Designing an antibody against CutA

The binder covers a patch of helix, strand and loop on the divalent-cation tolerance protein CutA from Paracoccaceae, a surface that mixes acidic side chains with small hydrophobic and aromatic ones. The binder is an antibody Fv, made of heavy and light variable domains.

Target sequence: MILRLLTYLSSPEAARALATALLDARLIACANIGPAVESHYTWDGARQVDAETQLWLKTRTDLRDRVMAEITRLHPYEVPLIAADEIDVNADYAAWVSDQTR

Starting design: VH: QVQLVQSGAEVKKPGSSVKVSCKASGGNASKKAISWVRQAPGQGLEWMGGINPRYDITNYAQKFQGRVTITADESSAYMELSSLRSEDTAVYYCATSDDPKNPGILHYWGQGTLVTVSS VL: DIQMTQSPSTLSASVGDRVTITCRASQNISKDLAWYQQKPGKAPNLLIYKASTLQTGVPSRFSGSGSGTEFTLTISSLQPDDLATYYCQQSLFLVTFGQGTKVEVK

The predicted pose of the binder on its target:
Amino acid sequence: MILRLLTYLSSPEAARALATALLDARLIACANIGPAVESHYTWDGARQVDAETQLWLKTRTDLRDRVMAEITRLHPYEVPLIAADEIDVNADYAAWVSDQTR
Amino acid sequence: QVQLVQSGAEVKKPGSSVKVSCKASGGNASKKAISWVRQAPGQGLEWMGGINPRYDITNYAQKFQGRVTITADESSAYMELSSLRSEDTAVYYCATSDDPKNPGILHYWGQGTLVTVSS
Amino acid sequence: DIQMTQSPSTLSASVGDRVTITCRASQNISKDLAWYQQKPGKAPNLLIYKASTLQTGVPSRFSGSGSGTEFTLTISSLQPDDLATYYCQQSLFLVTFGQGTKVEVK
């Protein structure tokens, strides 16, 4: 069992900057920078369409509160999505995640 | 439009602290992220830090970590700088963004607050 | 911190000249770069954001270009009102300003 987190940023470069900070702090084991997505939403009464970059993060389940707090602090958005779920993975991968986040 | 009005000029002794206020009004001023930027006489702009008041989350430039505290309430942000030295003599600005995904883009600026540190 | 380096530090030019100011980032910042103009005794004004988008009300003689680590601000025909100090600024990760470029008229 590990923790997987999802967030979005405005560019791959922004995603890399956040991922690097979390890796250097040993708060995550892995970051997957996904494809650009087209985001549709309403902001200040006006419909918006823009590009975002998907970012997946993998860490230990007991680091949930620390990792979510640090993502919130470093995230450039005023209202970022920071979603988390616990996922079952193969045992060697879970052990590796534990080793990387010591 | 968003307007940022700062507290008045201050004269401080070395070793003391200063707290500058920044009141936001107009537009969608509530809950906007606020940055603090200073400028020593004849020098360039230095970002000191910022606050996202939705989460009461602060970030500081490495140079100011440990000496600066940024806080906010419903309509105002505050920057407190401790252990003042003569090198801290500067104009201090608050600034904010119109872009919720890029709050580092500083669209609106306060008028500036001169802080003079002298014995 | 991401370092921002401007060149030149000071620039003298005549009215009507094409002026170019360069900004270099210590790492790839995509297009997360802004340019500000500051006149003496005044707060800075935003000129350009996202490297090349002109802020509303800014004259069209100002333009910005670049991506990644190298960026330029261009004034196609310098006017007396353009006497100021210009700053680049990244906002990819936290905020960092360049040291500024003072533009003077000959």

Binder residues carry H: for the heavy chain or L: for the light chain, and target residues have no prefix. Numbering runs sequentially along each chain and follows no antibody scheme. Nothing here is measured in an assay: the structures are predicted, and a computed rating of each interface decides the outcome. Each variant is made from the best design so far and compared with it.

Q: L:Phe93, in CDR-L3, lies against Ala17, Ala21 and Leu74. What happens with L:Phe93 to Leu?

A: The variant scores about the same and is not kept. Leucine makes no steady contact with the target, which suggests that the ring's hydrophobic contacts contribute little here.

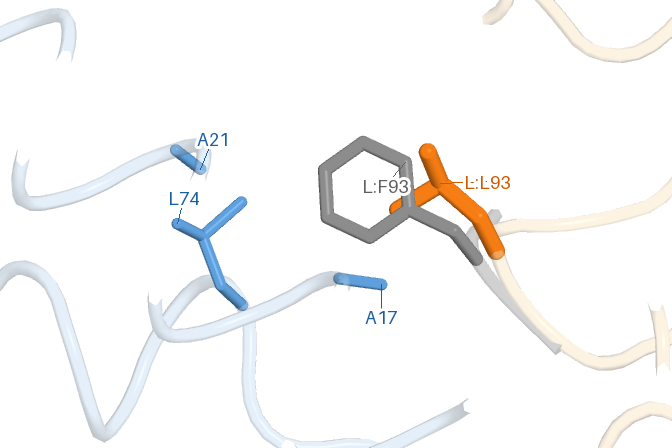
L:Phe93 to Leu beside Ala17, Ala21 and Leu74, with the old side chain gray, the new one orange and target residues blue. Dashes in these pictures mark polar contacts in a single prediction; the text goes by what most predictions agree on, which may be fewer bonds.

Q: H:Thr58, in CDR-H2, only grazes Arg73. How does H:Thr58 to Pro fare?

A: It is predicted to bind far more tightly and becomes the best design so far. Proline also just grazes Arg73, and the hydrogen bond from H:Asn28 to Asp44 disappears, so the contacts do not explain the gain. Proline restricts the backbone and may steady its neighbors H:Ile57 and H:Asn59, which both touch the target.

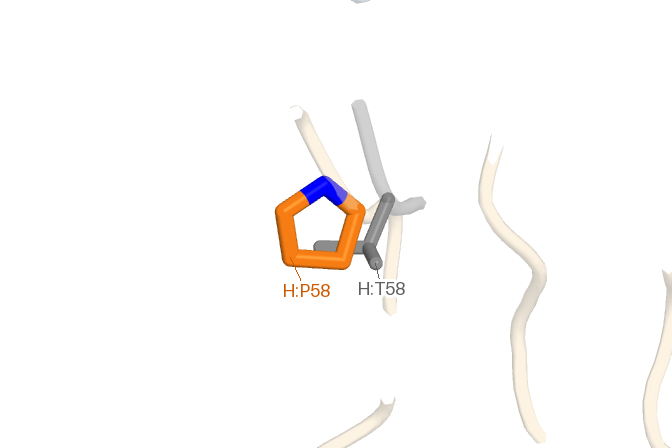
H:Thr58 to Pro, with no target residue near enough to be drawn.

Q: Next door, H:Asn59 rests against Arg73 and hydrogen bonds to its side chain and backbone. What does H:Asn59 to Trp do?

A: This variant scores far below the best design so far. Tryptophan still leans on Arg73, but the hydrogen bonds are gone. The small amide probably provides a polar fit that a bulky ring cannot reproduce.

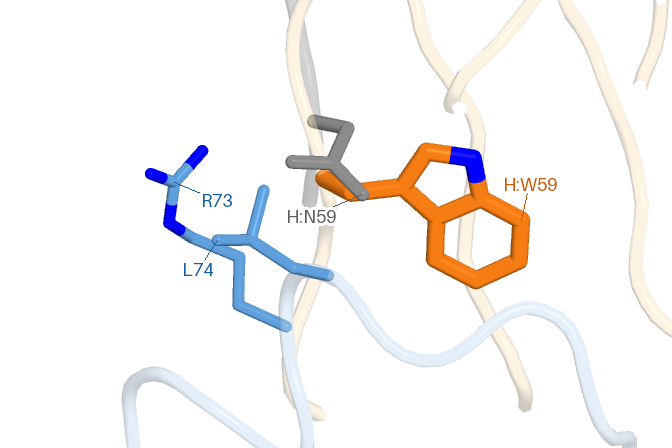
H:Asn59 to Trp beside Arg73 and Leu74.

Q: H:Lys31, in CDR-H1, brushes Glu78, while L:Asn28, in CDR-L1, sits against Glu13. What comes of H:Lys31 to Asn together with L:Asn28 to Lys?

A: The score holds about level, and neither is kept. H:Asn31 stays at the fringe of Glu78, L:Lys28 hardly reaches Glu13, and a salt bridge from H:Arg54 to Glu78 is lost. Placing a positive charge near an acid does not ensure that they pair.

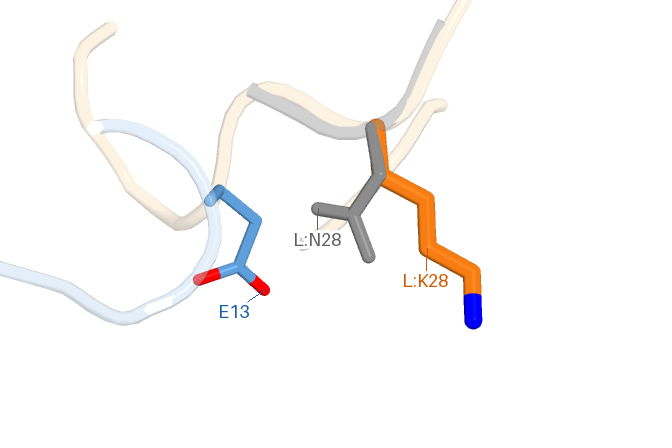
L:Asn28 to Lys beside Glu13.

Q: H:Lys101, in CDR-H3, lies against Tyr41 and Tyr77, hydrogen bonds to Tyr41 and forms salt bridges with Asp50 and Glu52. L:Asp32 skims Ser10 and Ser11. What about H:Lys101 to His with L:Asp32 to Asn?

A: Predicted binding is weaker. Histidine keeps the tyrosine contacts, hydrogen bonds to Asp50 and touches Glu52, but forms no salt bridge. L:Asn32 remains peripheral. Elsewhere, H:Lys32 gains a salt bridge with Asp44, H:Arg54 loses its bridge to Glu78, and L:Phe93 leaves Ala21. Histidine, shorter and mostly neutral, may suit this site less well, though either replacement could be responsible.

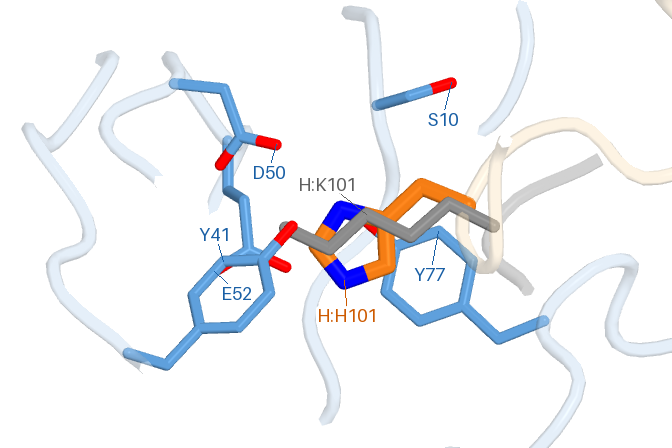
H:Lys101 to His among Ser10, Tyr41, Asp50, Glu52 and Tyr77.

Q: H:Asn102 has only a glancing contact with Pro76. Does H:Asn102 to Asp matter?

A: The score is essentially unchanged, so asparagine stays. Aspartate is similar in shape and just as marginal to Pro76, and its charge seems to go unnoticed.

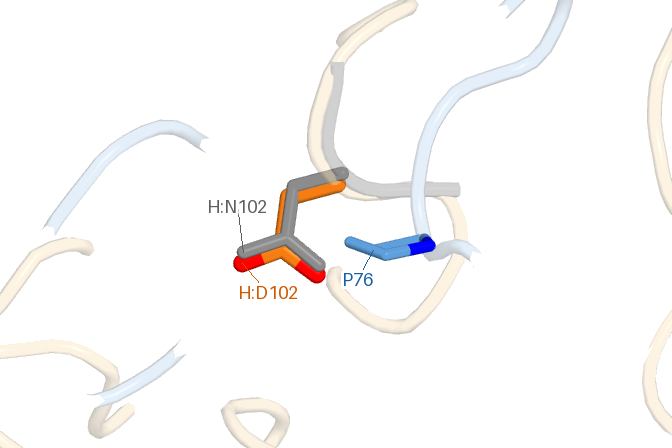
H:Asn102 to Asp beside Pro76.

Q: L:Leu94 just reaches Leu74. What is the effect of L:Leu94 to Tyr?

A: The variant scores on a par with the best design so far and is set aside. Tyrosine settles against Leu74 and hydrogen bonds to Arg73, while L:Asn28 gains a hydrogen bond to Glu13. These bonds may merely replace ones the same groups would make with water.

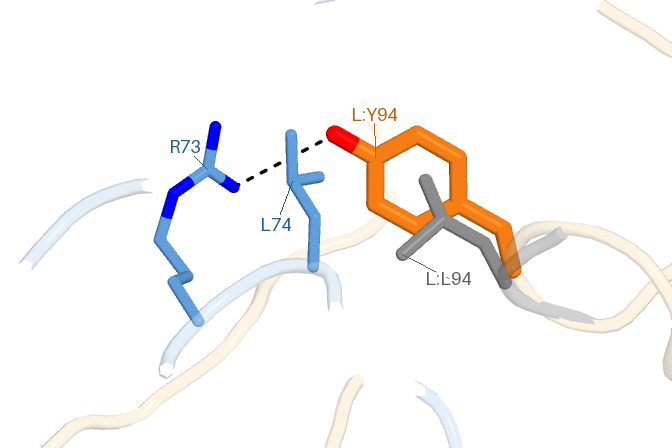
L:Leu94 to Tyr beside Arg73 and Leu74.

Q: H:Asn59 hydrogen bonds to Arg73, and H:Lys101 engages Tyr41, Tyr77, Asp50 and Glu52. What follows from H:Asn59 to Trp plus H:Lys101 to Ile?

A: The pair is predicted to bind far more weakly. The binder cannot be placed reliably on the target, so no new contacts can be described. Tryptophan alone already causes a large drop, which leaves isoleucine's share unknown.

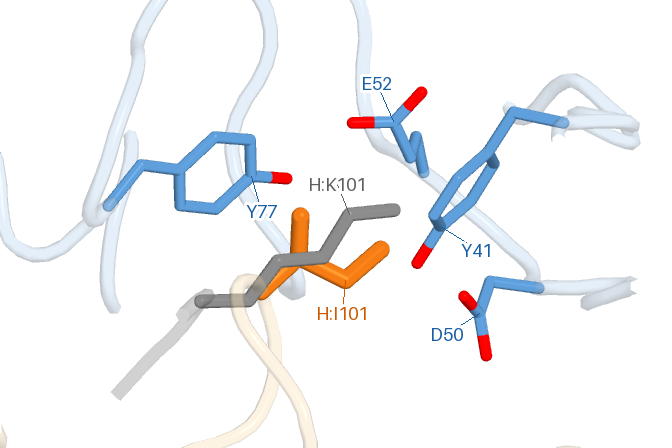
H:Lys101 to Ile, with Tyr41, Asp50, Glu52 and Tyr77 drawn.

Q: L:Ser30, in CDR-L1, sits against Glu13. How does L:Ser30 to Val compare?

A: It scores below the best design so far. Valine still touches Glu13, so no lost contact accounts for this. A branched, nonpolar group may be a poor neighbor for a carboxylate that needs water or polar partners.

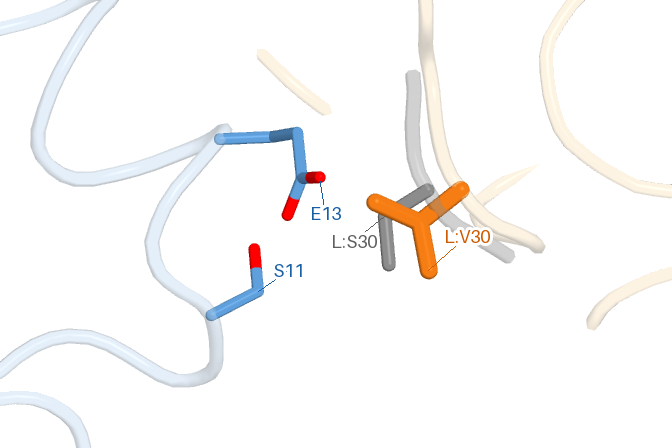
L:Ser30 to Val beside Ser11 and Glu13.

Q: H:Lys31 brushes Glu78, and H:Pro103, in CDR-H3, rests on Pro76. What results from H:Lys31 to Tyr with H:Pro103 to Lys?

A: The variant scores far above the best design so far and takes its place, carrying both replacements forward alongside H:Pro58. H:Tyr31 only brushes Glu78. H:Lys103 keeps the Pro76 contact, hydrogen bonds to the backbone of His75 and makes a backbone-to-backbone hydrogen bond with Pro76. H:Asn28 also regains Asp44, and H:Lys101 settles against Glu52. Unlike proline, lysine has a backbone NH to donate, a plausible source of the gain, but neither replacement is tested alone.

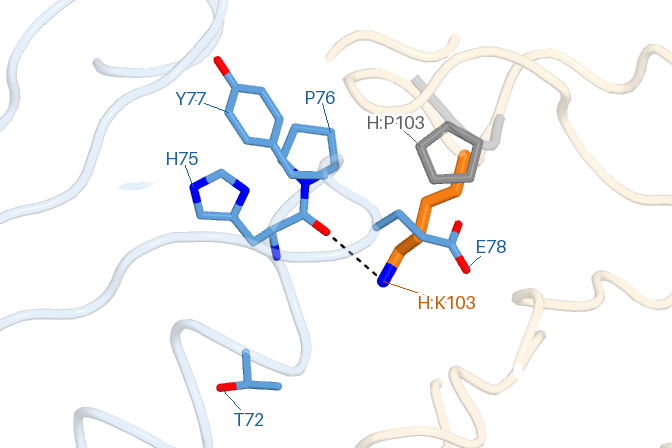
H:Pro103 to Lys beside Thr72, His75, Pro76, Tyr77 and Glu78.

Q: H:Ala33, in CDR-H1, hydrogen bonds to Glu78 through its backbone. Where does H:Ala33 to Thr leave the design?

A: It scores about where it did, and alanine is retained. Threonine keeps the backbone bond and adds a side-chain bond to Glu78, as does H:Asn52. The glutamate may already be adequately paired.

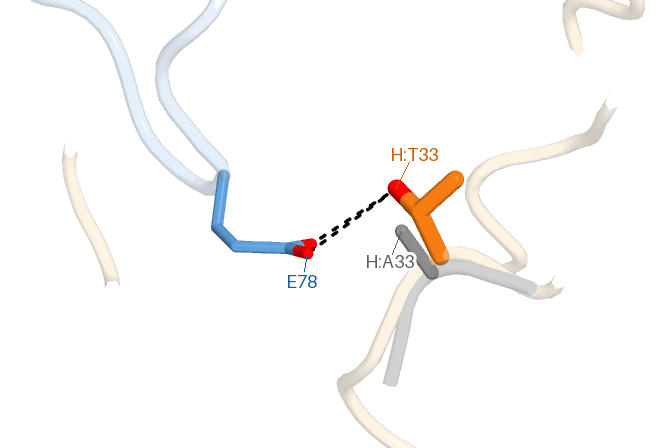
H:Ala33 to Thr beside Glu78.

Q: L:Ser30 still lies against Glu13. What happens with L:Ser30 to Asn?

A: Predicted binding hardly moves, so serine stays. Asparagine touches Glu13 and hydrogen bonds to it. Taken with the valine result, this suggests that polarity matters here more than any particular bond.

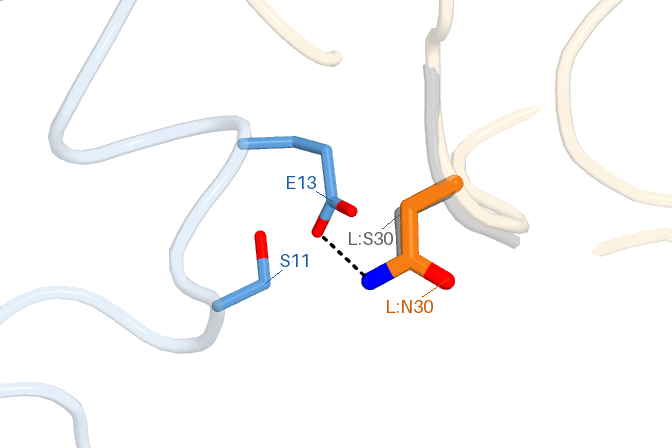
L:Ser30 to Asn beside Ser11 and Glu13.

Q: H:Asn52, in CDR-H2, hydrogen bonds to the backbone of Glu78, and L:Leu92, in CDR-L3, covers Glu13 and Ala14. How do H:Asn52 to Gln and L:Leu92 to Glu fare together?

A: They are predicted to bind more weakly. Glutamine keeps the backbone bond and also bonds to the Glu78 side chain. L:Glu92 keeps leucine's contacts and hydrogen bonds to the backbone of Ala14. Repulsion between L:Glu92 and Glu13 could outweigh these additions, or the longer glutamine could strain its loop; the variant cannot separate the two.

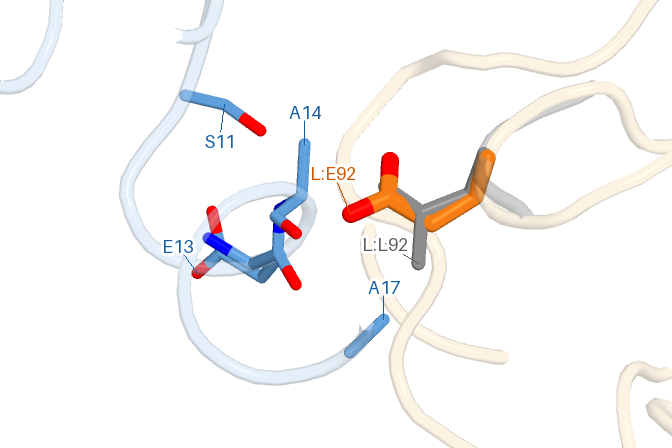
L:Leu92 to Glu beside Ser11, Glu13, Ala14 and Ala17.

Q: H:Asn28, in CDR-H1, hydrogen bonds to Asp44. What does H:Asn28 to Lys bring?

A: The score stays level, and lysine is not adopted. It lies against Asp44 and forms a salt bridge, but if that pair is exposed to water, it would be worth little more than the bond it replaces.

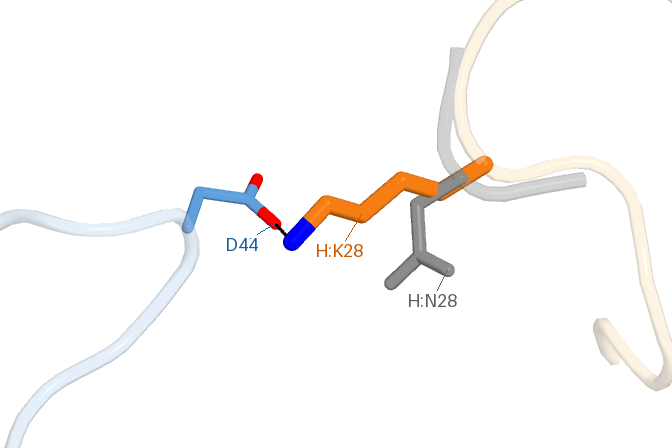
H:Asn28 to Lys beside Asp44.

Q: H:Asn28 bonds to Asp44, and L:Asn28 touches Glu13. What if H:Asn28 to Arg is combined with L:Asn28 to Arg?

A: The variant scores much like the best design so far, which stands. H:Arg28 contacts Asp44 and forms a salt bridge with it, and L:Arg28 forms one with Glu13. The cost of ordering long, flexible side chains may cancel the attraction.

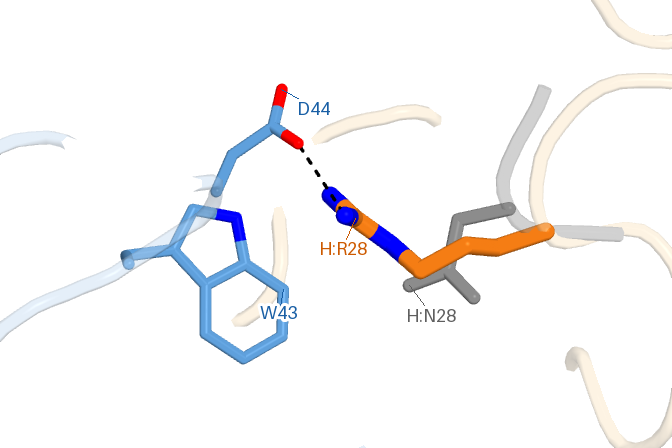
H:Asn28 to Arg beside Trp43 and Asp44.

Q: H:Asn102 skims Pro76, and L:Phe93 lies against Ala17, Ala21 and Leu74. What comes of H:Asn102 to Phe with L:Phe93 to Leu?

A: The score falls below that of the best design so far. H:Phe102 reaches Ser10, L:Leu93 touches Ala17 and Leu74 but not Ala21, and L:Leu94 closes on Leu74. Leucine alone was neutral in the starting design, so the bulky ring at H:102 is the likelier cause, although the surrounding design has since changed.

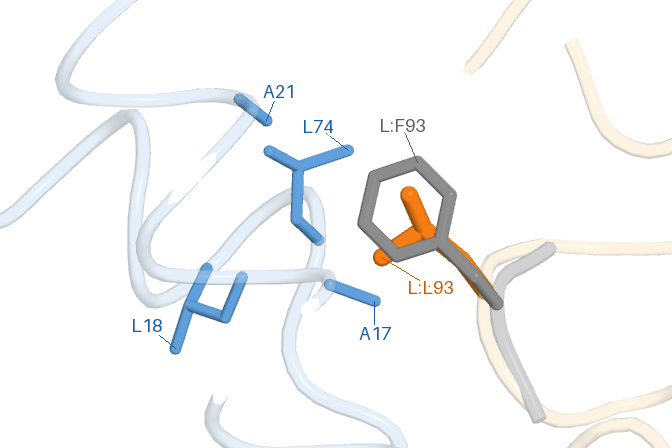
L:Phe93 to Leu beside Ala17, Leu18, Ala21 and Leu74.

Q: H:Pro100 rests on Trp43 and shares a backbone-to-backbone hydrogen bond with Glu78. H:Lys101 contacts Tyr41 and Tyr77 and pairs with Asp50 and Glu52. How does H:Pro100 to Met with H:Lys101 to Trp turn out?

A: Predicted binding is about the same, and neither is kept. Methionine preserves proline's interactions and also lies against Glu78. Tryptophan sits against both tyrosines but gives up the salt bridges and the Tyr41 hydrogen bond. H:Asn28 loses its bond to Asp44, and H:Tyr55 leaves Pro80. Broader nonpolar contact may offset these losses, so a charge at H:101 is not indispensable, at least with methionine beside it.

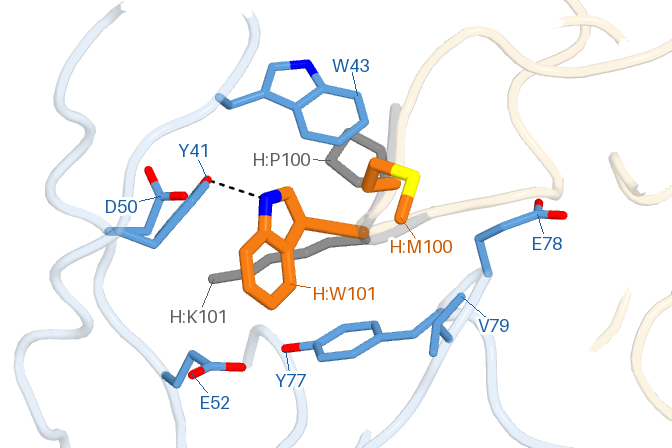
H:Lys101 to Trp and H:Pro100 to Met among Tyr41, Trp43, Asp50, Glu52, Tyr77, Glu78 and Val79.

Q: H:Asn28 bonds to Asp44, and the backbone of H:Ala33 bonds to Glu78. What is the effect of H:Asn28 to Ser with H:Ala33 to Ser?

A: The score shows no real change, and the pair is dropped. H:Ser28 has no lasting target contact, H:Ser33 adds a side-chain bond to Glu78 while keeping the backbone one, and H:Lys101 no longer lies against Glu52. As the other variants suggest, the link to Asp44 appears dispensable.

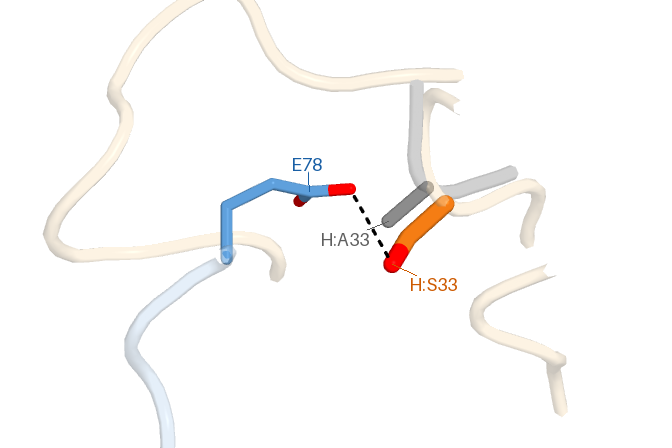
H:Ala33 to Ser beside Glu78.

The best design overall carries H:Thr58 to Pro, H:Lys31 to Tyr and H:Pro103 to Lys. It scores far above the starting design, and its interface is predicted with confidence.

Final design: VH: QVQLVQSGAEVKKPGSSVKVSCKASGGNASYKAISWVRQAPGQGLEWMGGINPRYDIPNYAQKFQGRVTITADESSAYMELSSLRSEDTAVYYCATSDDPKNKGILHYWGQGTLVTVSS VL: DIQMTQSPSTLSASVGDRVTITCRASQNISKDLAWYQQKPGKAPNLLIYKASTLQTGVPSRFSGSGSGTEFTLTISSLQPDDLATYYCQQSLFLVTFGQGTKVEVK

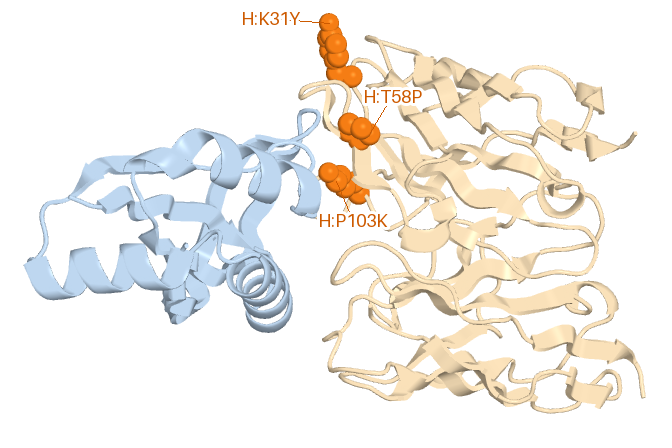
The whole final complex, with the target pale blue, the binder pale orange and side chains that differ from the start as orange spheres.

The predictions favor a heavy chain that grips the target from Thr72 to Pro80, largely through hydrogen bonds to its backbone. H:Asn59 holds Arg73, H:Asn52 and H:Pro100 bond to the backbone of Glu78, and the backbone of H:Ala33 also meets that residue. H:Tyr55 and H:Ile57 supply nonpolar contact around Thr72. Proline is favored at H:58, as is the combination of H:Tyr31 with H:Lys103, which reaches the backbone of His75 and Pro76. H:101 suits a long or broad side chain against Tyr41 and Tyr77: lysine, which also pairs with Asp50 and Glu52, or tryptophan alongside H:Met100. On the light chain, a small polar residue is preferred at L:30, while L:Leu92 and L:Phe93 cover the nearby helix.

The predictions argue most strongly against tryptophan at H:59, and also against valine at L:30. With less certainty, since each comes from a paired replacement, they discourage histidine at H:101, a bulky ring at H:102 and an acid at L:92 facing Glu13. Extra salt bridges to Asp44 or Glu13, and extra side-chain hydrogen bonds to Glu78, bring no predicted gain.